Designing a minibinder for a DUF4258 protein

The target is a DUF4258 domain-containing protein from Dactylosporangium, and the sequence used may be just one domain of it.

Target sequence: MVCYLPAVFPDPDPPVKPADCAALAERLVTLPFPPAATAADDWIIGRATSGPDRHFAPIAASEVLEDAPAERWTKAQDRLERRLLEVVQSLTAAWGPSQIHSFAPDFDRIIAGQAVRPVVEDITLFAYGHHANVWHRSGRTVCVVLGQLDKHYPIVLMIAVTAEPLGDGFADFRSRDDRTE

Starting binder, 66 residues: MDLFDFFLDFLEEMKRLKDELSKEELKERFEDFLEEFIRKERERGGDSEVPVVKVRWVFRKAFGVV

Predicted starting complex, target first:
Amino acid sequence: MVCYLPAVFPDPDPPVKPADCAALAERLVTLPFPPAATAADDWIIGRATSGPDRHFAPIAASEVLEDAPAERWTKAQDRLERRLLEVVQSLTAAWGPSQIHSFAPDFDRIIAGQAVRPVVEDITLFAYGHHANVWHRSGRTVCVVLGQLDKHYPIVLMIAVTAEPLGDGFADFRSRDDRTE
Amino acid sequence: MDLFDFFLDFLEEMKRLKDELSKEELKERFEDFLEEFIRKERERGGDSEVPVVKVRWVFRKAFGVV
């Protein structure tokens, strides 16, 4: 017997149009990091969260689809993937092309039980495909991240701003032609 | 039912019971669940390390423990 509880999550933050994402990202790049987290990990349900090392700003989220047919899951993910591309285009128009950061090395560290910074762990384990579009702005790192905690939670597209660089995940992209000759 | 659905059923049960269980009791329930989860994953021939990391992280985000 399953005692089904209704979804008790607060509503996600209102969606942000792709055309407005550059202005949002510029605000987050200048916004001081608070000394303690402003809320628990509400970004997993589509609500903005800040802390000493991060600003996580969801800009779109799906409904909770845990009981939905697979077609509805696919449609929601496809919709958000299209939104991701539009956001990346908007930021590219404002800031130039992104770099693609791979979290595969951080994933390997996490699996091996090695220390990884909490913000890197959260993005690594949340992001579909373990990669993200990344820009470096004013000493901060800006990521566009699409992911989901699990099927009981919304799919979330967010702008994630980190206080520190993400680390060595760029080695495959930056160094392959420059260093070995 | 795939193995991650087994975890999600456990997660729903713990959400239902969260006001009745202390953080220590939630942790104990998770560790008991994890032993069975690892056993089931190995019976399926899977590598338990990747799924264990994921389910622990999800549980931690949901309950703030483990």

The target's site includes the helical residues Trp43, Phe107, Ile110, Ile111, Glu121, Asp122 and Leu125, and the loop residues Ala40, Asp41, Glu66, Tyr128 and Leu149 through Tyr153. The starting binder meets it with helices 1 and 3. All structures and binding effects here come from computer prediction, not laboratory testing. Every mutation is in the binder, and each candidate is built from and compared with the best design so far, the incumbent.

1. Is the V58A candidate predicted to bind the target more tightly than the incumbent? No, binding is essentially unchanged, and the incumbent stays. In helix 3, alanine rests against the target's Leu149 as valine does, so the extra methyl groups seem dispensable. Elsewhere, binder Lys61 gains contact with target Ile44, while binder Asp5 loses its salt bridge to target Lys151.

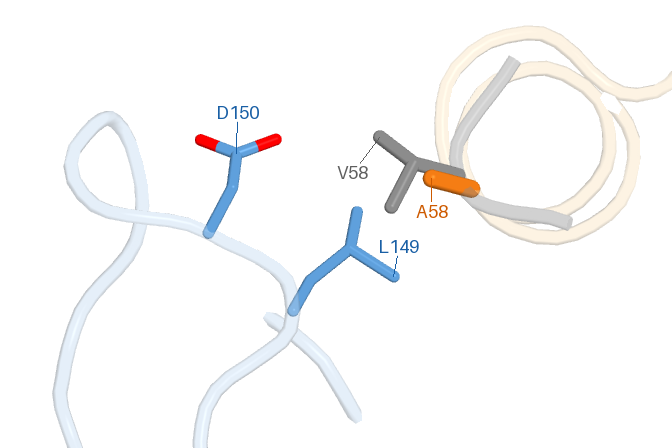
V58A beside target Leu149 and Asp150, with the old side chain gray, the new one orange and target residues blue. Only one of the repeated predictions is pictured each time, with dashes for its possible hydrogen bonds; only those that persist from model to model count as bonds in the text.

2. What is the expected effect of W57M on binding? It is expected to diminish binding greatly, and is set aside. Trp57, in helix 3, lies against the target's Trp43, Glu121, Asp122, Leu125, Phe126 and Leu149, and hydrogen-bonds to Asp122. The methionine candidate cannot be placed reliably on the target, perhaps because a flexible chain supplies neither a flat ring nor a hydrogen-bond donor.

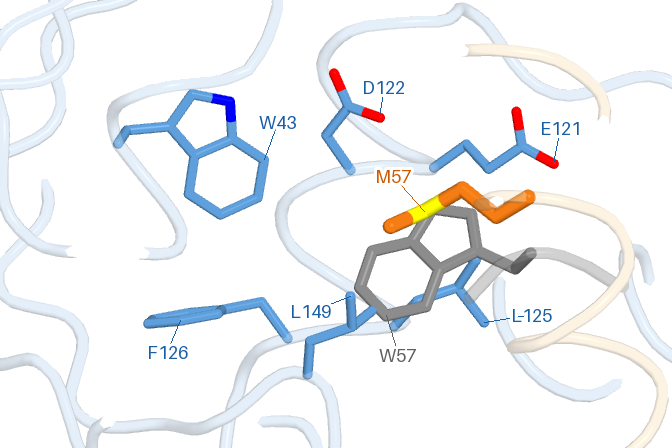
W57M with target Trp43, Glu121, Asp122, Leu125, Phe126 and Leu149.

3. Is F4Y with V58N bad news for predicted binding? No, the news is neutral, and neither mutation is kept. In helix 1, tyrosine retains phenylalanine's contact with target Asp150, reaches Lys151 and hydrogen-bonds to its backbone. Binder Asn58 still touches target Leu149 and adds a hydrogen bond to Asp150. Such bonds may only repay the cost of displacing water.

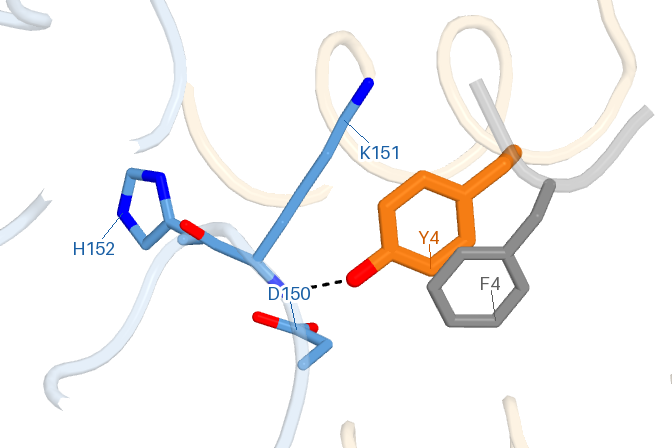
F4Y with target Asp150, Lys151 and His152.

4. Would you keep or drop the candidate with L8E and V53N? Drop it; predicted binding suffers badly. In helix 1, Leu8 sits against the target's Asp150, Lys151 and His152, while Val53 in helix 3 meets its Ile111 and Leu125. With both replaced, no dependable binding arrangement emerges. Putting polar groups into these packed positions is plausibly costly, but the blame cannot be divided.

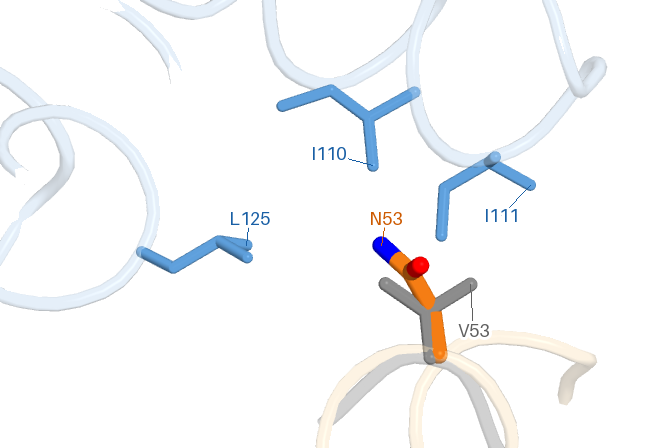
V53N, with the candidate laid onto the earlier design's pose, near target Ile110, Ile111 and Leu125.

5. Does the R60M candidate bind more tightly than the incumbent in the prediction? No; binding is much weaker, and the incumbent stays. Arg60, in helix 3, forms a salt bridge with target Glu121, which neutral methionine cannot do. The candidate's position on the target becomes uncertain, so no new contacts show whether that bridge accounts for the loss.

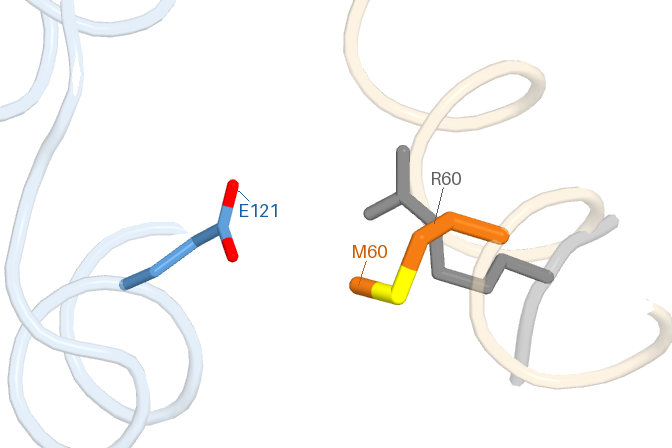
R60M with target Glu121.

6. How is W57Y expected to affect binding? It is expected to enhance binding greatly, and this candidate becomes the incumbent. Tyrosine gives up tryptophan's contacts with target Trp43 and Phe126, but keeps Glu121, Asp122, Leu125 and Leu149, including the hydrogen bond to Asp122. The binder shifts, bringing its Phe4 against target Tyr153. Its Val58 leaves target Leu149, and its Asp5 and Lys61 lose salt bridges to target Lys151 and Asp41, respectively. The smaller, hydroxyl-tipped ring may let the binder seat better, although the contacts alone do not explain so large a gain.

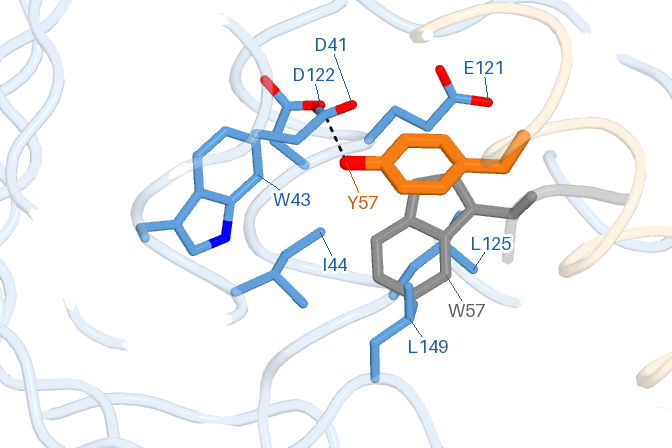
W57Y with target Asp41, Trp43, Ile44, Glu121, Asp122, Leu125 and Leu149.

7. Does L8M spell trouble for predicted binding? Yes, binding suffers, and Leu8 stays. In this comparison leucine touches the target's Pro6 and His152, whereas methionine reaches only His152. Binder Val50 gains contact with target Ile111, evidently without making up the difference. A branched, less flexible side chain may suit this spot better.

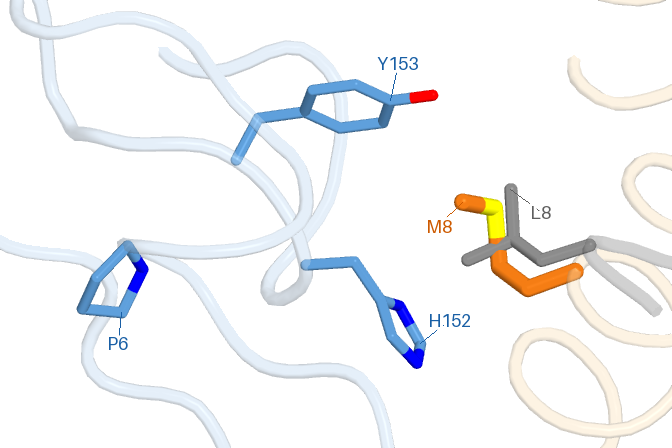
L8M with target Pro6, His152 and Tyr153.

8. Would you keep or drop the candidate with F37A and S48T? Keep it; predicted binding improves, making this the new incumbent. Neither position 37 in helix 2 nor position 48 in helix 3 touches the target consistently, before or after. Contacts therefore offer no explanation. An effect on the binder's own fold is possible, and neither mutation can be credited alone.

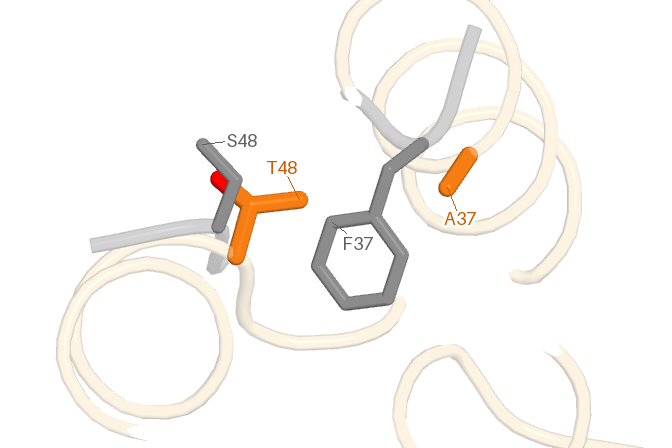
F37A and S48T, with no target residue close enough to be drawn.

9. Is the Y57D candidate predicted to bind more tightly than the incumbent? No; binding is far weaker, so Tyr57 stays. Aspartate still touches target Leu125, but loses the hydrogen bond to Asp122 and puts a negative charge beside both Glu121 and Asp122. Repulsion and the missing ring probably outweigh binder Val53's new contact with target Ile110 and binder Lys61's restored bridge to target Asp41.

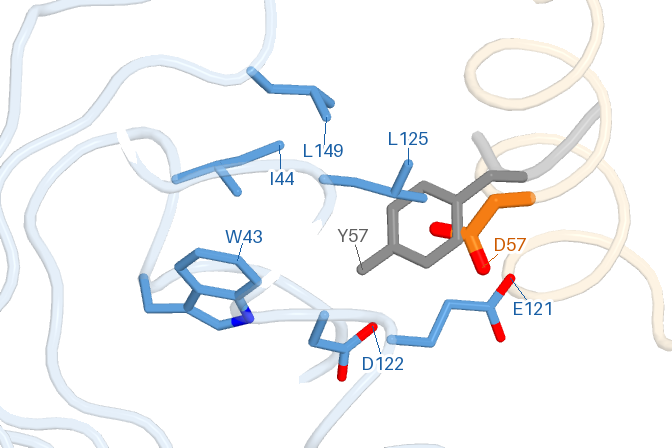
Y57D with target Trp43, Ile44, Glu121, Asp122, Leu125 and Leu149.

10. What should V52A do to binding? It is expected to have almost no effect, and the incumbent stays. Although position 52 belongs to helix 3, neither valine nor alanine there makes lasting contact with the target, which fits the indifference to size.

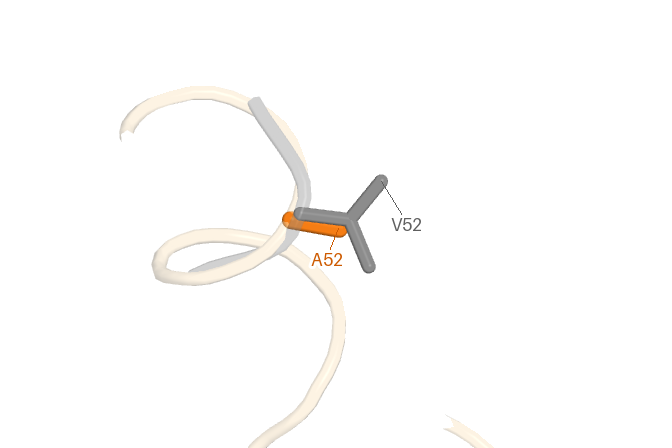
V52A, with no target residue near enough to show.

11. Is K54E with Y57F bad news for predicted binding? Yes, binding suffers heavily, and both are discarded. Lys54, in helix 3, lies against target Tyr128 and Leu149, hydrogen-bonding to Tyr128 and to the Leu149 backbone. Glutamate loses these contacts and sits against the like-charged target Asp150. Phenylalanine at 57 keeps the ring's packing and adds target Trp43, but has no hydroxyl to bond with Asp122. Either mutation could contribute to the loss.

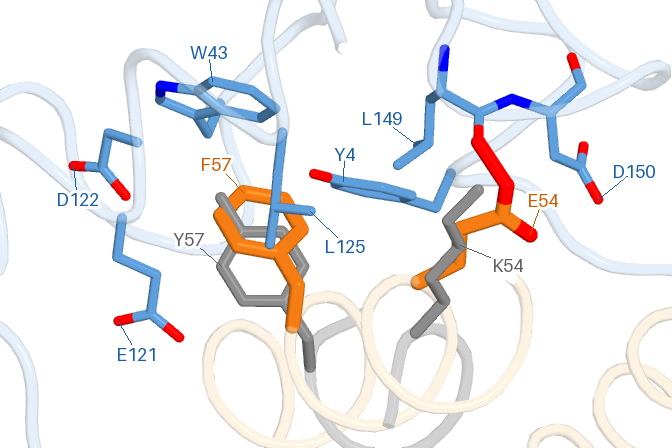
Y57F and K54E with target Tyr4, Trp43, Glu121, Asp122, Leu125, Leu149 and Asp150.

12. Would you keep the R60H candidate or drop it? Either would do; predicted binding hardly shifts, and the incumbent stays. Histidine gives up arginine's salt bridge to target Glu121 and forms no stable contact in its place. The bridge thus appears dispensable in this design, which cautions against blaming its loss alone for the earlier R60M result.

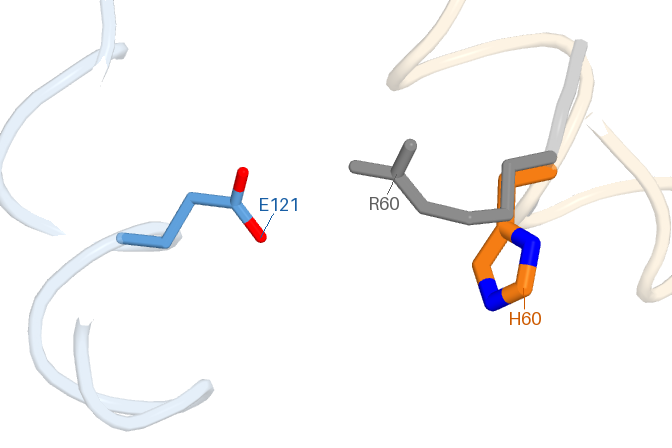
R60H with target Glu121.

13. Is the R60P candidate modelled as binding more tightly than the incumbent? No; binding is weaker, and Arg60 stays. Proline also loses the bridge to target Glu121. The binder moves, and its Leu8, Lys15 and Val53 meet target Pro6, Met1 and Ile110, respectively. Since histidine loses the same bridge harmlessly, proline's tendency to distort a helix is the likelier cause.

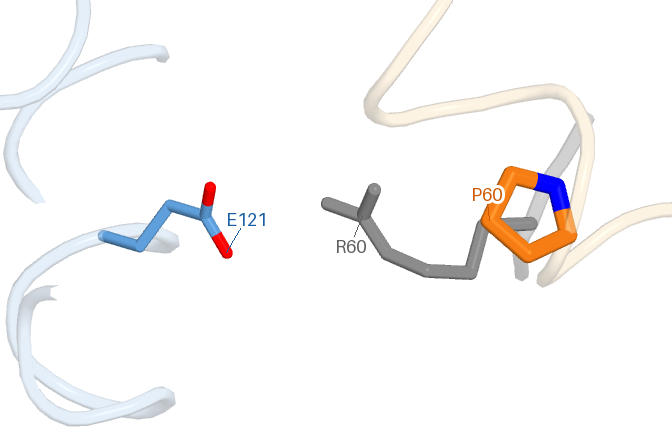
R60P with target Glu121.

14. What is the expected effect of D5T with Y57A? The pair is expected to diminish binding, and is not kept. In helix 1, threonine preserves aspartate's hydrogen bond to target His152 and removes a negative charge near target Glu66. Alanine at 57 only grazes target Glu121 and Leu125 and loses the bond to Asp122, while binder Val53 picks up target Ile110. The missing ring is the likely cost, and any benefit from D5T cannot be separated out.

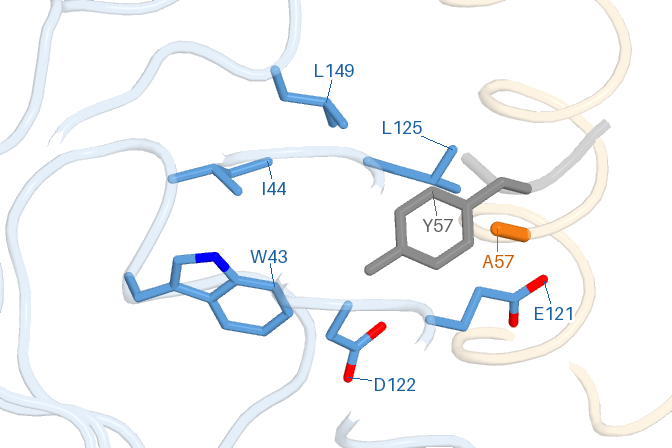
Y57A with target Trp43, Ile44, Glu121, Asp122, Leu125 and Leu149.

15. Does F4L with Y57L spell trouble for predicted binding? Yes, binding falls sharply, and the incumbent stays. Leucine at 4 keeps target Asp150 but loses phenylalanine's contacts with His152 and Tyr153. Leucine at 57 leaves target Asp122 and lies against Ile110, Glu121, Thr124 and Leu125. The binder shifts toward target Phe107 and Ile110, while its Asp2 loses a salt bridge to target Lys151 and its Asp5 a hydrogen bond to target His152. Losing either ring could loosen the fit.

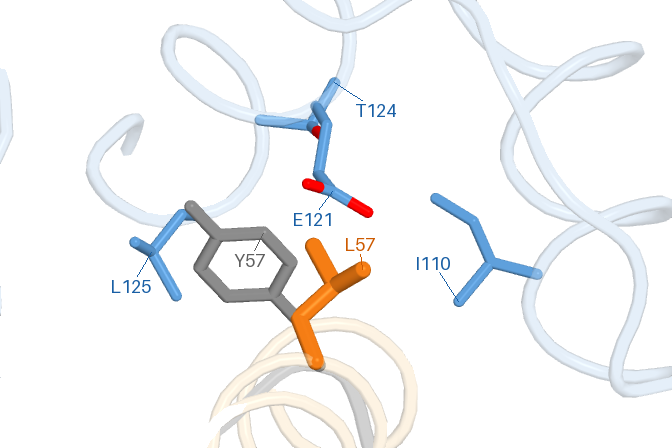
Y57L, with the old binder laid onto the new pose, near target Ile110, Glu121, Thr124 and Leu125.

16. Would you keep the Y57V candidate or drop it? Drop it; predicted binding suffers greatly. Valine touches target Glu121 and Leu125, but cannot reach or hydrogen-bond to Asp122. The binder shifts and its Lys61 regains the bridge to target Asp41, yet a small hydrophobic side chain seems a poor substitute for tyrosine.

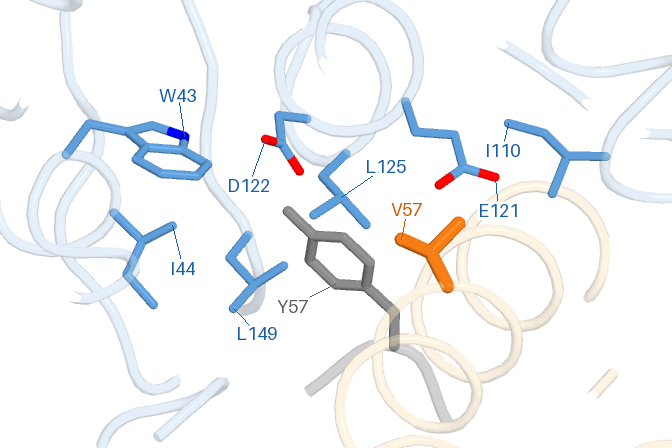
Y57V with target Trp43, Ile44, Ile110, Glu121, Asp122, Leu125 and Leu149.

17. Is the L8I candidate predicted to bind more tightly than the incumbent? No, binding is about the same, and Leu8 stays. Both side chains rest against target His152, consistent with this position accepting either branched hydrophobic shape.

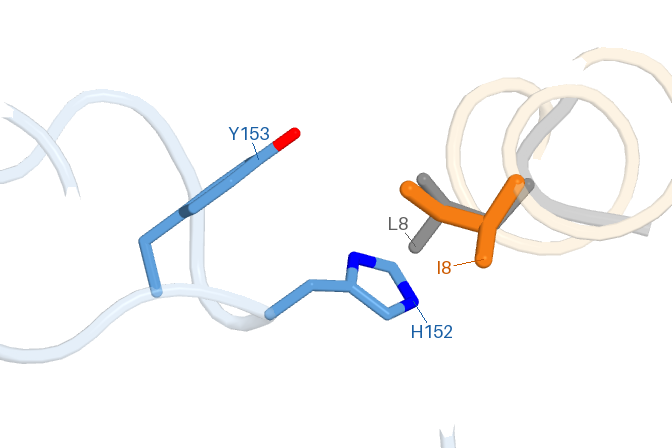
L8I with target His152 and Tyr153.

18. How are Y57H and R60L together expected to affect binding? They are expected to diminish it greatly, and neither is kept. Histidine keeps tyrosine's packing and hydrogen-bonds to both target Glu121 and Asp122, while leucine at 60 loses the Glu121 salt bridge. Binder Val53 and Lys61 gain contacts with target Ile110 and Asp41, respectively. These contacts do not readily explain so large a loss, and neither mutation is tested alone.

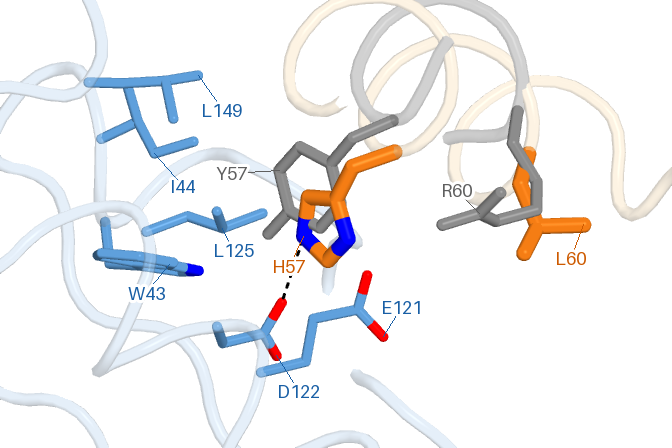
Y57H and R60L with target Trp43, Ile44, Glu121, Asp122, Leu125 and Leu149.

The best design carries W57Y, F37A and S48T. It is predicted to bind far better than the starting binder, with a confidently modelled interface.

Final sequence: MDLFDFFLDFLEEMKRLKDELSKEELKERFEDFLEEAIRKERERGGDTEVPVVKVRYVFRKAFGVV

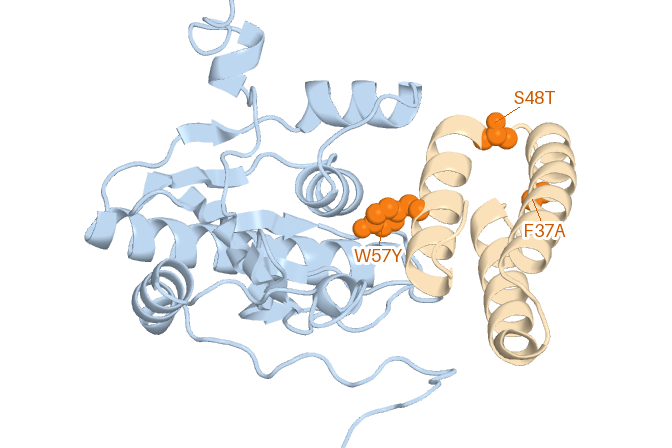
The final complex, with the target pale blue, the binder pale orange and side chains that differ from the start as orange spheres.

For this target, the predictions most clearly favor tyrosine at binder position 57, its ring against target Glu121 and Leu125 and its hydroxyl bonding to Asp122. Around it, binder Lys54 engages target Tyr128 and Leu149, binder Lys61 pairs with target Asp122, and binder Val50 and Val53 cover the target's hydrophobic Phe107, Ile111 and Leu125. Helix 1 holds the target loop around His152, apparently best with an aromatic ring at 4 and leucine or isoleucine at 8, though the preferences at 4, 53 and 54 rest on paired mutations. Position 60 accepts arginine or histidine, positions 52 and 58 tolerate alanine where tested, and Ala37 with Thr48 helps without direct contact. The predictions disfavor small or aliphatic side chains at 57, methionine at 8 or 60, proline at 60, and negative charge beside the target's Glu121, Asp122 and possibly Asp150.